Mutating an antibody Fv against a Bifiguratus adelaidae effector binding domain

The surface covered by this antibody Fv ran from a helix rich in glycine and alanine, across a patch of aromatic side chains, to loops carrying aspartates, serines and threonines. It belongs to the bacterial transcription activator effector binding domain-containing protein of Bifiguratus adelaidae. All structures were predicted, and every binding outcome was computed from them rather than measured.

Target sequence: MGYQIVDIPERHFLVNEVTIKDHHTSTWKPITDAAFSYLKQFADEAGVALKNETKLYPDDPSDVSLAEVRFWPGYRLADNADIRAIKSKIASTQVRPTSDLAKVDFKVVTLPKQKGAIAFHDAKVDSDGDGKSWGALWAALEGDQDWAMNSQQHLVYSMVRDGDRPEVGYDIVIPVIPKQ

Starting Fv: VH: EVQLVESGAEVKKPGASVKVSCKASGYTFVTYFIHWVRQAPGQRLEWMGWIYPARSKTKYSQKFQDRVTITRDTSASTAYMELSSLRSEDTAIYYCARPNPYDEDVPFWLTLGYLAYWGQGTLVTVSS VL: QSALTQPASVSGSPGQSITISCTGTSSDVGDFFDVSWFQQHPGKAPKLMLYDDSKRPSGVSSRFSGSKSGNTASLTISGLQAEDEADYYCSSLTSNPAVVFGGGTKLTVL

A model of the two together, with the target as the first chain:
């Protein structure tokens, strides 16, 4: 699996925080679908343009309780989005949940301009999920002589490319810092 | 086909250490957790810990955390479990096991999976 | 101290159905954890019979079924056969994350 070290511009994301409380697979997809649905309802009502579908993983599950691991399904915001206005609208806009499966817990997450290790997950080839792609990227990065994952800040993410659907595939991204 | 082949039986004295190997084949070694589980004669299965080889991340049972070290060699597709300060009650069969993830919609790193594949077991005998 | 409690033994006659229970204390079973069931014959490694409470891996007889209600998981073996005589273990994940096993149940076929 190939990867590249690239310059990533500053990015803003609108996310709905999900805490992993039920490991059972029969409830995971409905929870995720609900989280995305509530974001879309908010964005339509607030007049917010949503770009690439993303999933942000702020916690390393090996380092935290499974009951407290955070998961951030979301969307990239346009480069020209009015972030202050969006944050104000989050505080004042009511979204009607259709179920108790997922809550409304919206945030704007800003990732600074940074270097990232990026690879493509081909979802049509690997129907068992993206675990092989993530593992390969982490193993390759361990062998990289110049760049390492930031051990103090474990946010990694996936982002669907322009015009693609998640079923085709998506980029997986590990932000990196220089090796000591 | 997925296979986990463990090293041969060991006889040790109290106070020594033992290092059991688990060579994986038939899959991409770094992408799946490896668990270590032991079973003393006539006793229950006991989980000792896991390693995620891609990141060399580990978690240990509280019972064993002061004496167990789980490592891997990615070029050899092999995981290792080392248990130090051996006692007679450490006499057991030591298994490695590989999970499968549950389904494609769960974030891959949130699942330790279910223990689908097992090594044949390594008997470690601790006697004076 | 085990977080999963199983009966020490259970018995049945050929052709009967039997059920082995696995009861968790607190939230170790249910909220974040699936239950797996393992069969172990003497001198052999455990064999996975059920995962995710009730799913069967390829090659496991449909005579083995599972369910979970509240903090109790159950393994049911229908049409009991002599080869079913073995030790049976449940397991679950904890929030740590870690794995816990039940104490095991010896099934005797009379």
């Amino acid at each position: 699996m190939g990867y590249q070290i690239v310059d990533i511009p500053e990015r803003h994301f609108l996310v709905n925080e999900v805490t992993i409380k039920d490991h059972h697979t029969s409830t995971w997809k409905p929870i995720t679908d609900a989280a995305f649905s509530y974001l879309k309802q908010f964005a339509d009502e607030a007049g917010v343009a949503l770009k690439n579908e993303t999933k942000l993983y702020p916690d390393d599950p090996s380092d935290v309780s499974l009951a407290e691991v955070r998961f951030w399904p979301g969307y990239r915001l346009a480069d020209n989005a009015d972030i202050r206005a969006i944050k104000s609208k989050i505080a004042s806009t009511q979204v009607r949940p259709t179920s108790d499966l997922a809550k409304v817990d919206f945030k704007v997450v800003t990732l600074p301009k940074q270097k990232g290790a990026i690879a493509f997950h081909d979802a049509k080839v690997d129907s068992d999920g993206d675990g092989k792609s993530w593992g390969a990227l982490w193993a390759a990065l361990e062998g990289d002589q110049d760049w390492a994952m930031n051990s103090q800040q474990h946010l990694v993410y996936s982002m669907v490319r322009d015009g693609d659907r998640p079923e085709v595939g998506y980029d997986i991204v590990i932000p990196v810092i220089p090796k000591q | 086909e997925v296979q986990l082949v463990e090293s041969g039986a060991e006889v040790k004295k109290p106070g020594a250490s033992v290092k059991v190997s688990c060579k994986a084949s038939g899959y991409t070694f770094v992408t799946y957790f490896i668990h270590w589980v032991r079973q003393a004669p006539g006793q229950r299965l006991e989980w000792m810990g896991w390693i995620y080889p891609a990141r060399s991340k580990t978690k240990y049972s509280q019972k064993f955390q002061d004496r167990v070290t789980i490592t891997r060699d990615t070029s050899a597709s092999t995981a290792y479990m080392e248990l130090s300060s051996l006692r007679s009650e450490d006499t057991a069969i030591y298994y490695c096991a590989r999970p499968n993830p549950y389904d494609e919609d769960v974030p891959f790193w949130l699942t330790l999976g279910y223990l689908a594949y097992w090594g044949q077991g390594t008997l470690v005998t601790v006697s004076s | 101290q085990s977080a999963l409690t199983q009966p020490a033994s259970v018995s049945g006659s050929p052709g009967q159905s039997i059920t082995i229970s696995c009861t968790g204390t607190s939230s170790d079973v249910g909220d974040f954890f699936d239950v797996s069931w393992f069969q172990q014959h003497p001198g052999k490694a455990p064999k996975l019979m059920l995962y995710d409470d009730s799913k069967r891996p390829s090659g496991v007889s449909s005579r083995f079924s599972g369910s979970k209600s509240g903090n109790t998981a159950s393994l049911t073996i229908s049409g009991l056969q002599a080869e079913d005589e073995a030790d049976y273990y449940c397991s679950s994940l904890t929030s740590n994350p870690a794995v816990v096993f039940g104490g095991g149940t010896k099934l005797t076929v009379l």

Numbering is sequential along each chain. Antibody residues are marked heavy or light, and the rest are the target's. Each candidate was built on, and compared with, the best design so far, called the reference.

The first candidate carried light F32Y, in CDR-L1, and predicted binding was essentially unchanged. The phenylalanine had no consistent partner, while the tyrosine lay against target K21. That contact brought no evident benefit, so the starting design remained the reference.

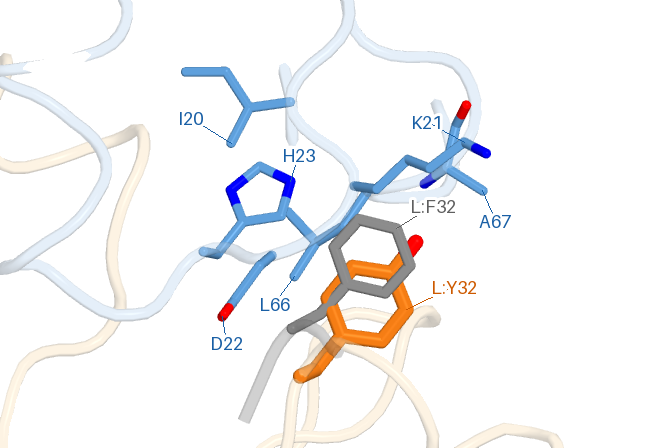
Light F32Y near target I20, K21, L66 and A67, with the old side chain gray, the new one orange and target residues blue. Dashes in these pictures mark polar contacts in a single prediction; the text goes by what most predictions agree on, which may be fewer bonds.

Heavy T111L, in CDR-H3, was predicted to bind better and became the reference. The threonine had only grazed H23, and the leucine found no stable partner. Elsewhere, heavy V30 reached G135 and heavy W109 reached W138, while light D53 lost its hydrogen bond to H24. The benefit may have been indirect, through how the loop settled.

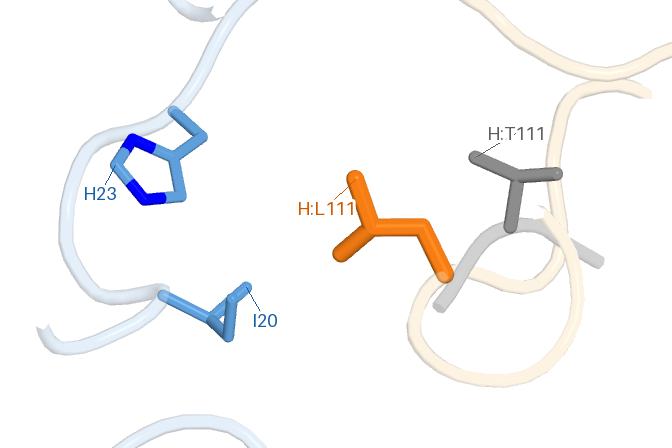
Heavy T111L beside target I20 and H23.

With heavy A54V, in CDR-H2, predicted affinity was lower. The alanine had rested on G135, where the lack of a side chain allows a close approach to the helix. Valine leaned on W138 instead, and heavy V30 and T31 lost contacts with G135, G131 and K132. The branched side chain probably held the antibody off the helix.

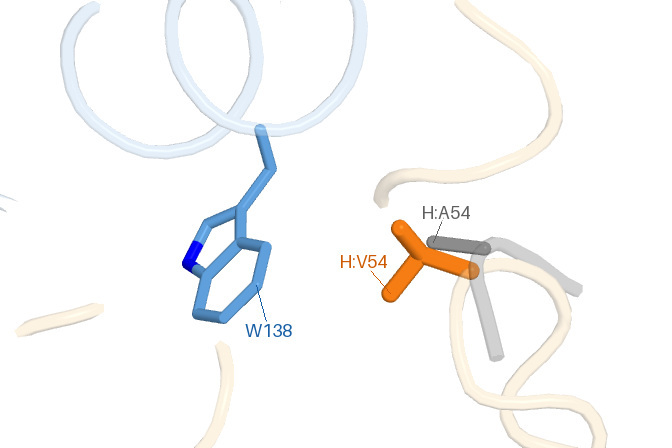
Heavy A54V by target W138, with the old binder laid onto the new pose.

Heavy V30L, in CDR-H1, was predicted to be harmful. Valine had touched both G135 and A139, but leucine kept only A139. Heavy T31 left G131 and heavy A54 left G135, suggesting little room for a longer side chain against this flat face.

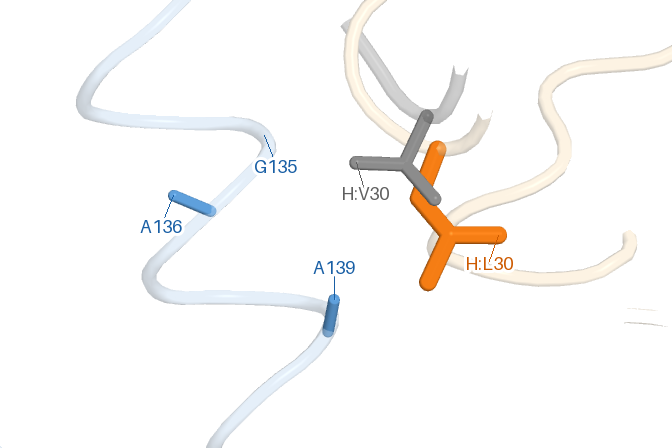
Heavy V30L facing target G135, A136 and A139.

The next candidate combined heavy A54I and P107Y with light D52S and L93W, and predicted binding was weaker. The pose shifted, and the isoleucine, like valine before it, traded G135 for W138. Heavy P107 had nestled against W28 and Y57, and light L93 against L66, but neither aromatic replacement held a contact. Light S52 lost the aspartate's hydrogen bond to H24. No one mutation could be singled out.

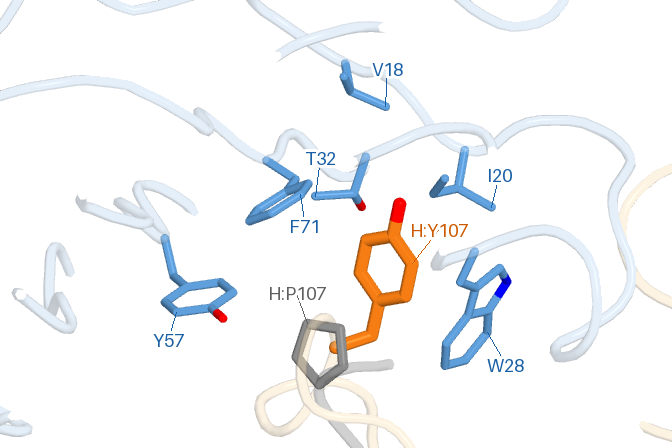
Heavy P107Y among target I20, W28, Y57 and F71.

Heavy Y52F, in CDR-H2, was predicted to bind worse. Both rings packed against W138, although heavy V30 and T31 slipped off G135 and G131. The missing hydroxyl had shown no hydrogen bond to the target, so the contacts left its role unclear.

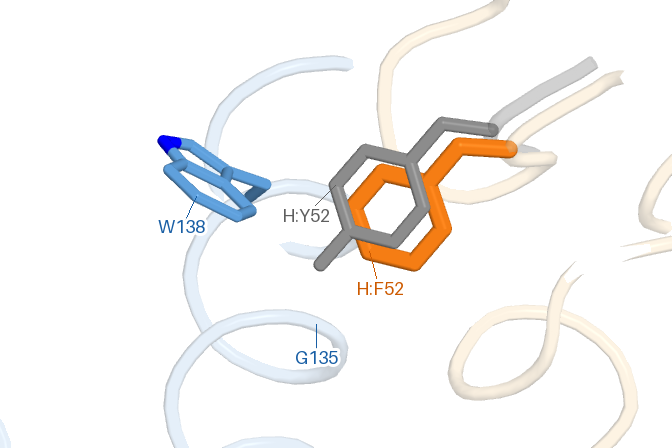
Heavy Y52F next to target G135 and W138.

When heavy R55T and K57N were joined by light S95R and N96T, predicted affinity was far lower. Both heavy residues had formed salt bridges with D60, and the arginine had also lain against W138. Heavy T55 scarcely reached the target, while heavy N57 hydrogen-bonded to S62 and D63. Light R95 kept the backbone bond to L66 and added one to S65, and light position 96 stayed peripheral. The pose moved too, but losing both positive charges beside D60 was a plausible cause.

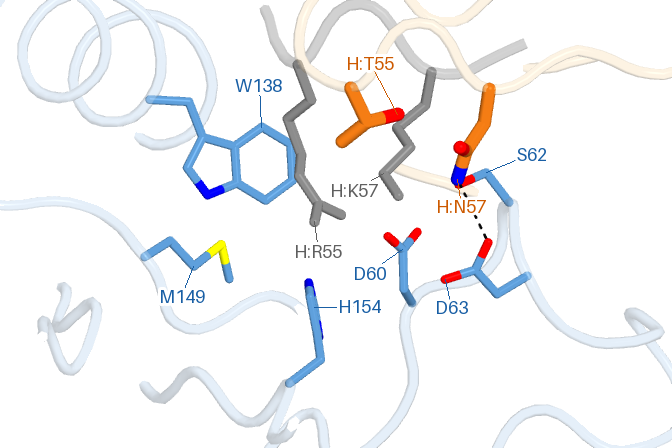
Heavy K57N and R55T around target D60, S62, D63 and W138.

Heavy K57H alone was predicted to be harmless, though no improvement, and the reference stood. Histidine gave up the salt bridge to D60 for packing and a hydrogen bond with S62. This lysine's charge seemed dispensable, at least with heavy R55 still present.

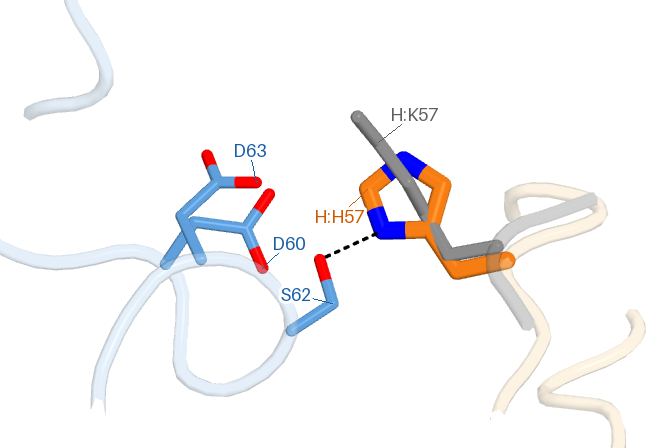
Heavy K57H near target D60, S62 and D63.

For heavy R55H, K57H and L110E with light L93F, predicted binding was much weaker. No reliable pose emerged, so new contacts could not be read. The mutations removed both salt bridges to D60, put a charge where heavy L110 had packed against P61, and enlarged the light residue touching L66. Since heavy K57H had been tolerated alone, suspicion fell on the others or the combination.

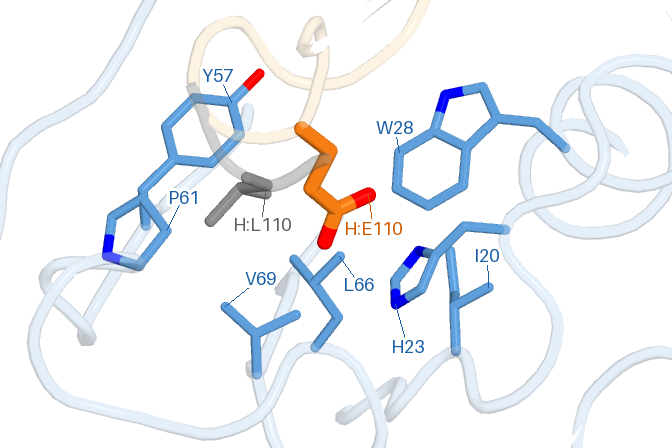
Heavy L110E amid target I20, W28, Y57 and P61.

Heavy F108P, in CDR-H3, was predicted to be helpful and gave a new reference. The phenylalanine had touched the helix in the starting design but no longer did so consistently. Proline sat against G131, and light D34 gained a hydrogen bond to T25, although heavy L110 left P61. A compact ring that restrains the backbone may have suited this close approach.

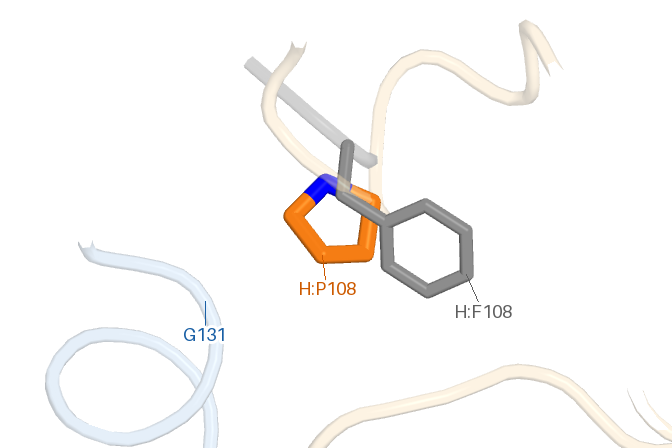
Heavy F108P against target G131.

Lengthening a CDR-H3 side chain with heavy D103E lowered predicted affinity. Aspartate had only brushed T25, and glutamate merely brushed T25 and D128. Heavy Y102 and E104 lost their packing on those two residues, and heavy D105 gained a hydrogen bond to Y170 but came close to the like-charged D130. An acidic loop may have been awkwardly placed beside these target aspartates.

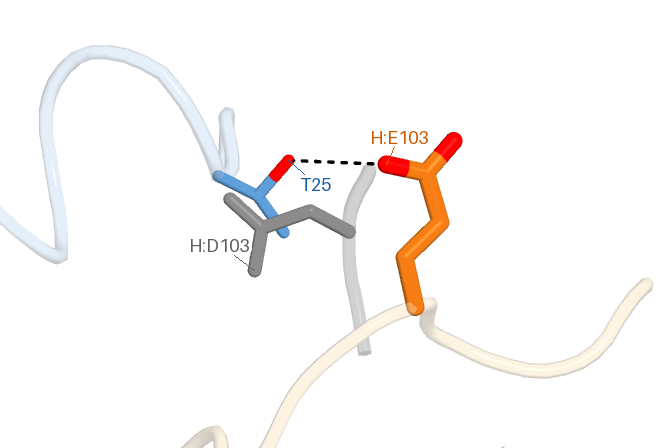
Heavy D103E beside target T25.

Heavy D103E then appeared with heavy E104K and light G30E and P97A, a candidate predicted to bind better, which became the reference. This time heavy E103 packed against S26 and W28 and hydrogen-bonded to the backbone of T27, W28 and K29, at a helix start where a carboxylate is typically welcome. Heavy K104 kept the contact with D128, now with opposite charge, and bonded to the S127 backbone. Light position 30 still had no regular partner, and light A97 stayed on L66. The charge reversal may have let the glutamate settle, but no mutation was isolated as the cause.

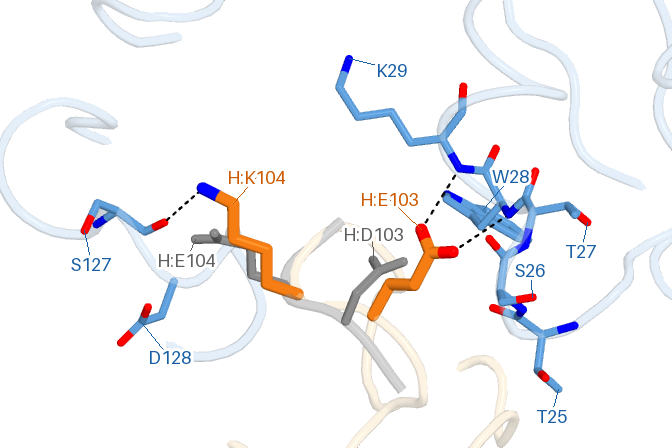
Heavy D103E and E104K with target S26, T27, W28, K29, S127 and D128.

Heavy R55D was predicted to be very harmful. Arginine had paired with D60 while packing against W138 and M149. Aspartate lost these contacts and put a negative charge beside D60, and heavy K57 lost its salt bridge to D63. Together with the threonine and histidine candidates, this suggested a need for arginine's reach and charge.

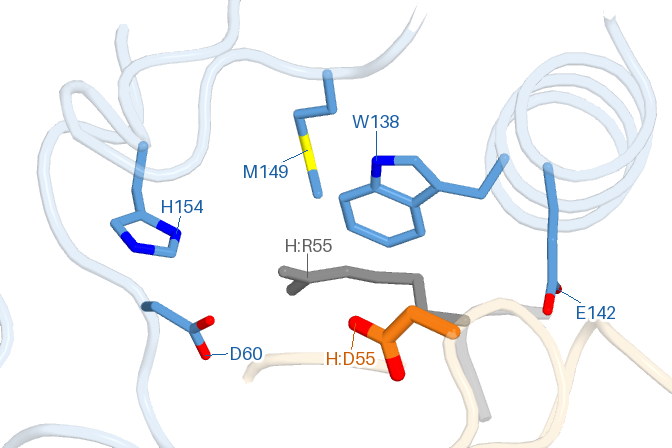
Heavy R55D near target D60, W138 and M149.

Heavy K104S and V106I with light F32Y and D34S left predicted affinity about level, and were not carried forward. Heavy S104 still touched D128 but lost the S127 bond, and heavy I106 stayed on W28. Light F32 by now packed against I20, K21, L66 and A67, whereas tyrosine kept only A67, adding a hydrogen bond to its backbone. Light S34 largely let go of T25. A positive charge at heavy 104 thus seemed inessential in this combination.

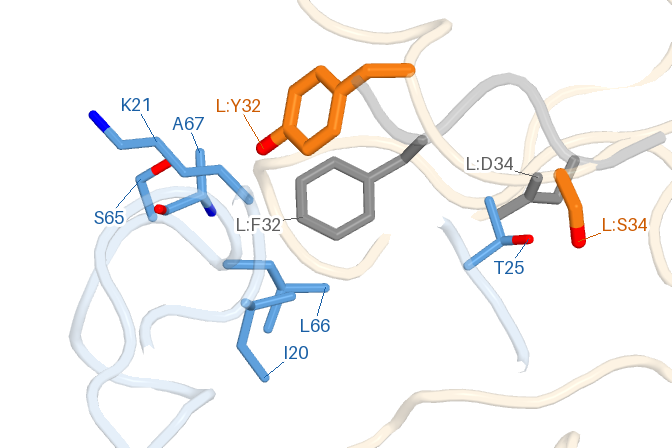
Light F32Y and D34S near target I20, K21, T25, L66 and A67.

With light A97G, in CDR-L3, predicted binding was weaker. Alanine, like the original proline, had packed against L66, which glycine hardly reached. Heavy E103 and D105 also lost hydrogen bonds to T27 and W28. Even a methyl group seemed useful for covering that leucine.

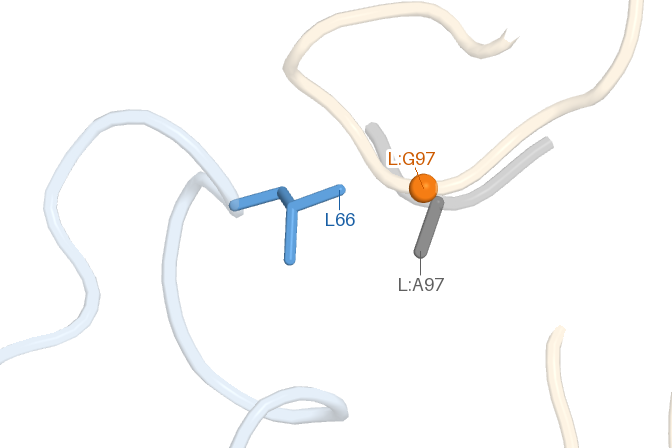
Light A97G beside target L66.

The best design overall carried heavy D103E, E104K, F108P and T111L with light G30E and P97A. It was predicted to bind far better than the start, with a confidently modelled interface.

Final Fv: VH: EVQLVESGAEVKKPGASVKVSCKASGYTFVTYFIHWVRQAPGQRLEWMGWIYPARSKTKYSQKFQDRVTITRDTSASTAYMELSSLRSEDTAIYYCARPNPYEKDVPPWLLLGYLAYWGQGTLVTVSS VL: QSALTQPASVSGSPGQSITISCTGTSSDVEDFFDVSWFQQHPGKAPKLMLYDDSKRPSGVSSRFSGSKSGNTASLTISGLQAEDEADYYCSSLTSNAAVVFGGGTKLTVL

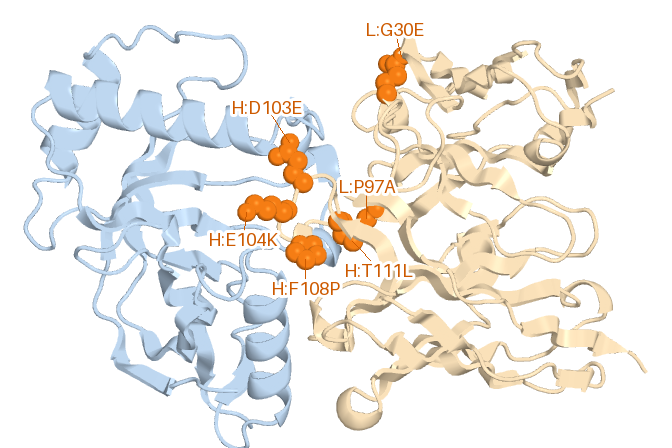
The final complex, with the target pale blue, the binder pale orange and side chains that differ from the start as orange spheres.

For this target, the predictions favor arginine at heavy 55, pairing with D60 and lying against W138, while heavy 57 can be lysine or histidine. Along the helix around G131 and G135, they favor compact residues, namely heavy V30, A54 and P108, with tyrosine kept at heavy 52. In the best model, heavy P107, W109, L110 and L112 supplied hydrophobic cover for I20, W28, Y57 and W138. Leucine was preferred to threonine at heavy 111, and a small nonpolar side chain at light 97 suited L66. Glutamate at heavy 103 was favored only alongside other mutations, including removal of the acid at heavy 104. The things to avoid are extra bulk against the helix, negative charge facing D60, and glycine at light 97.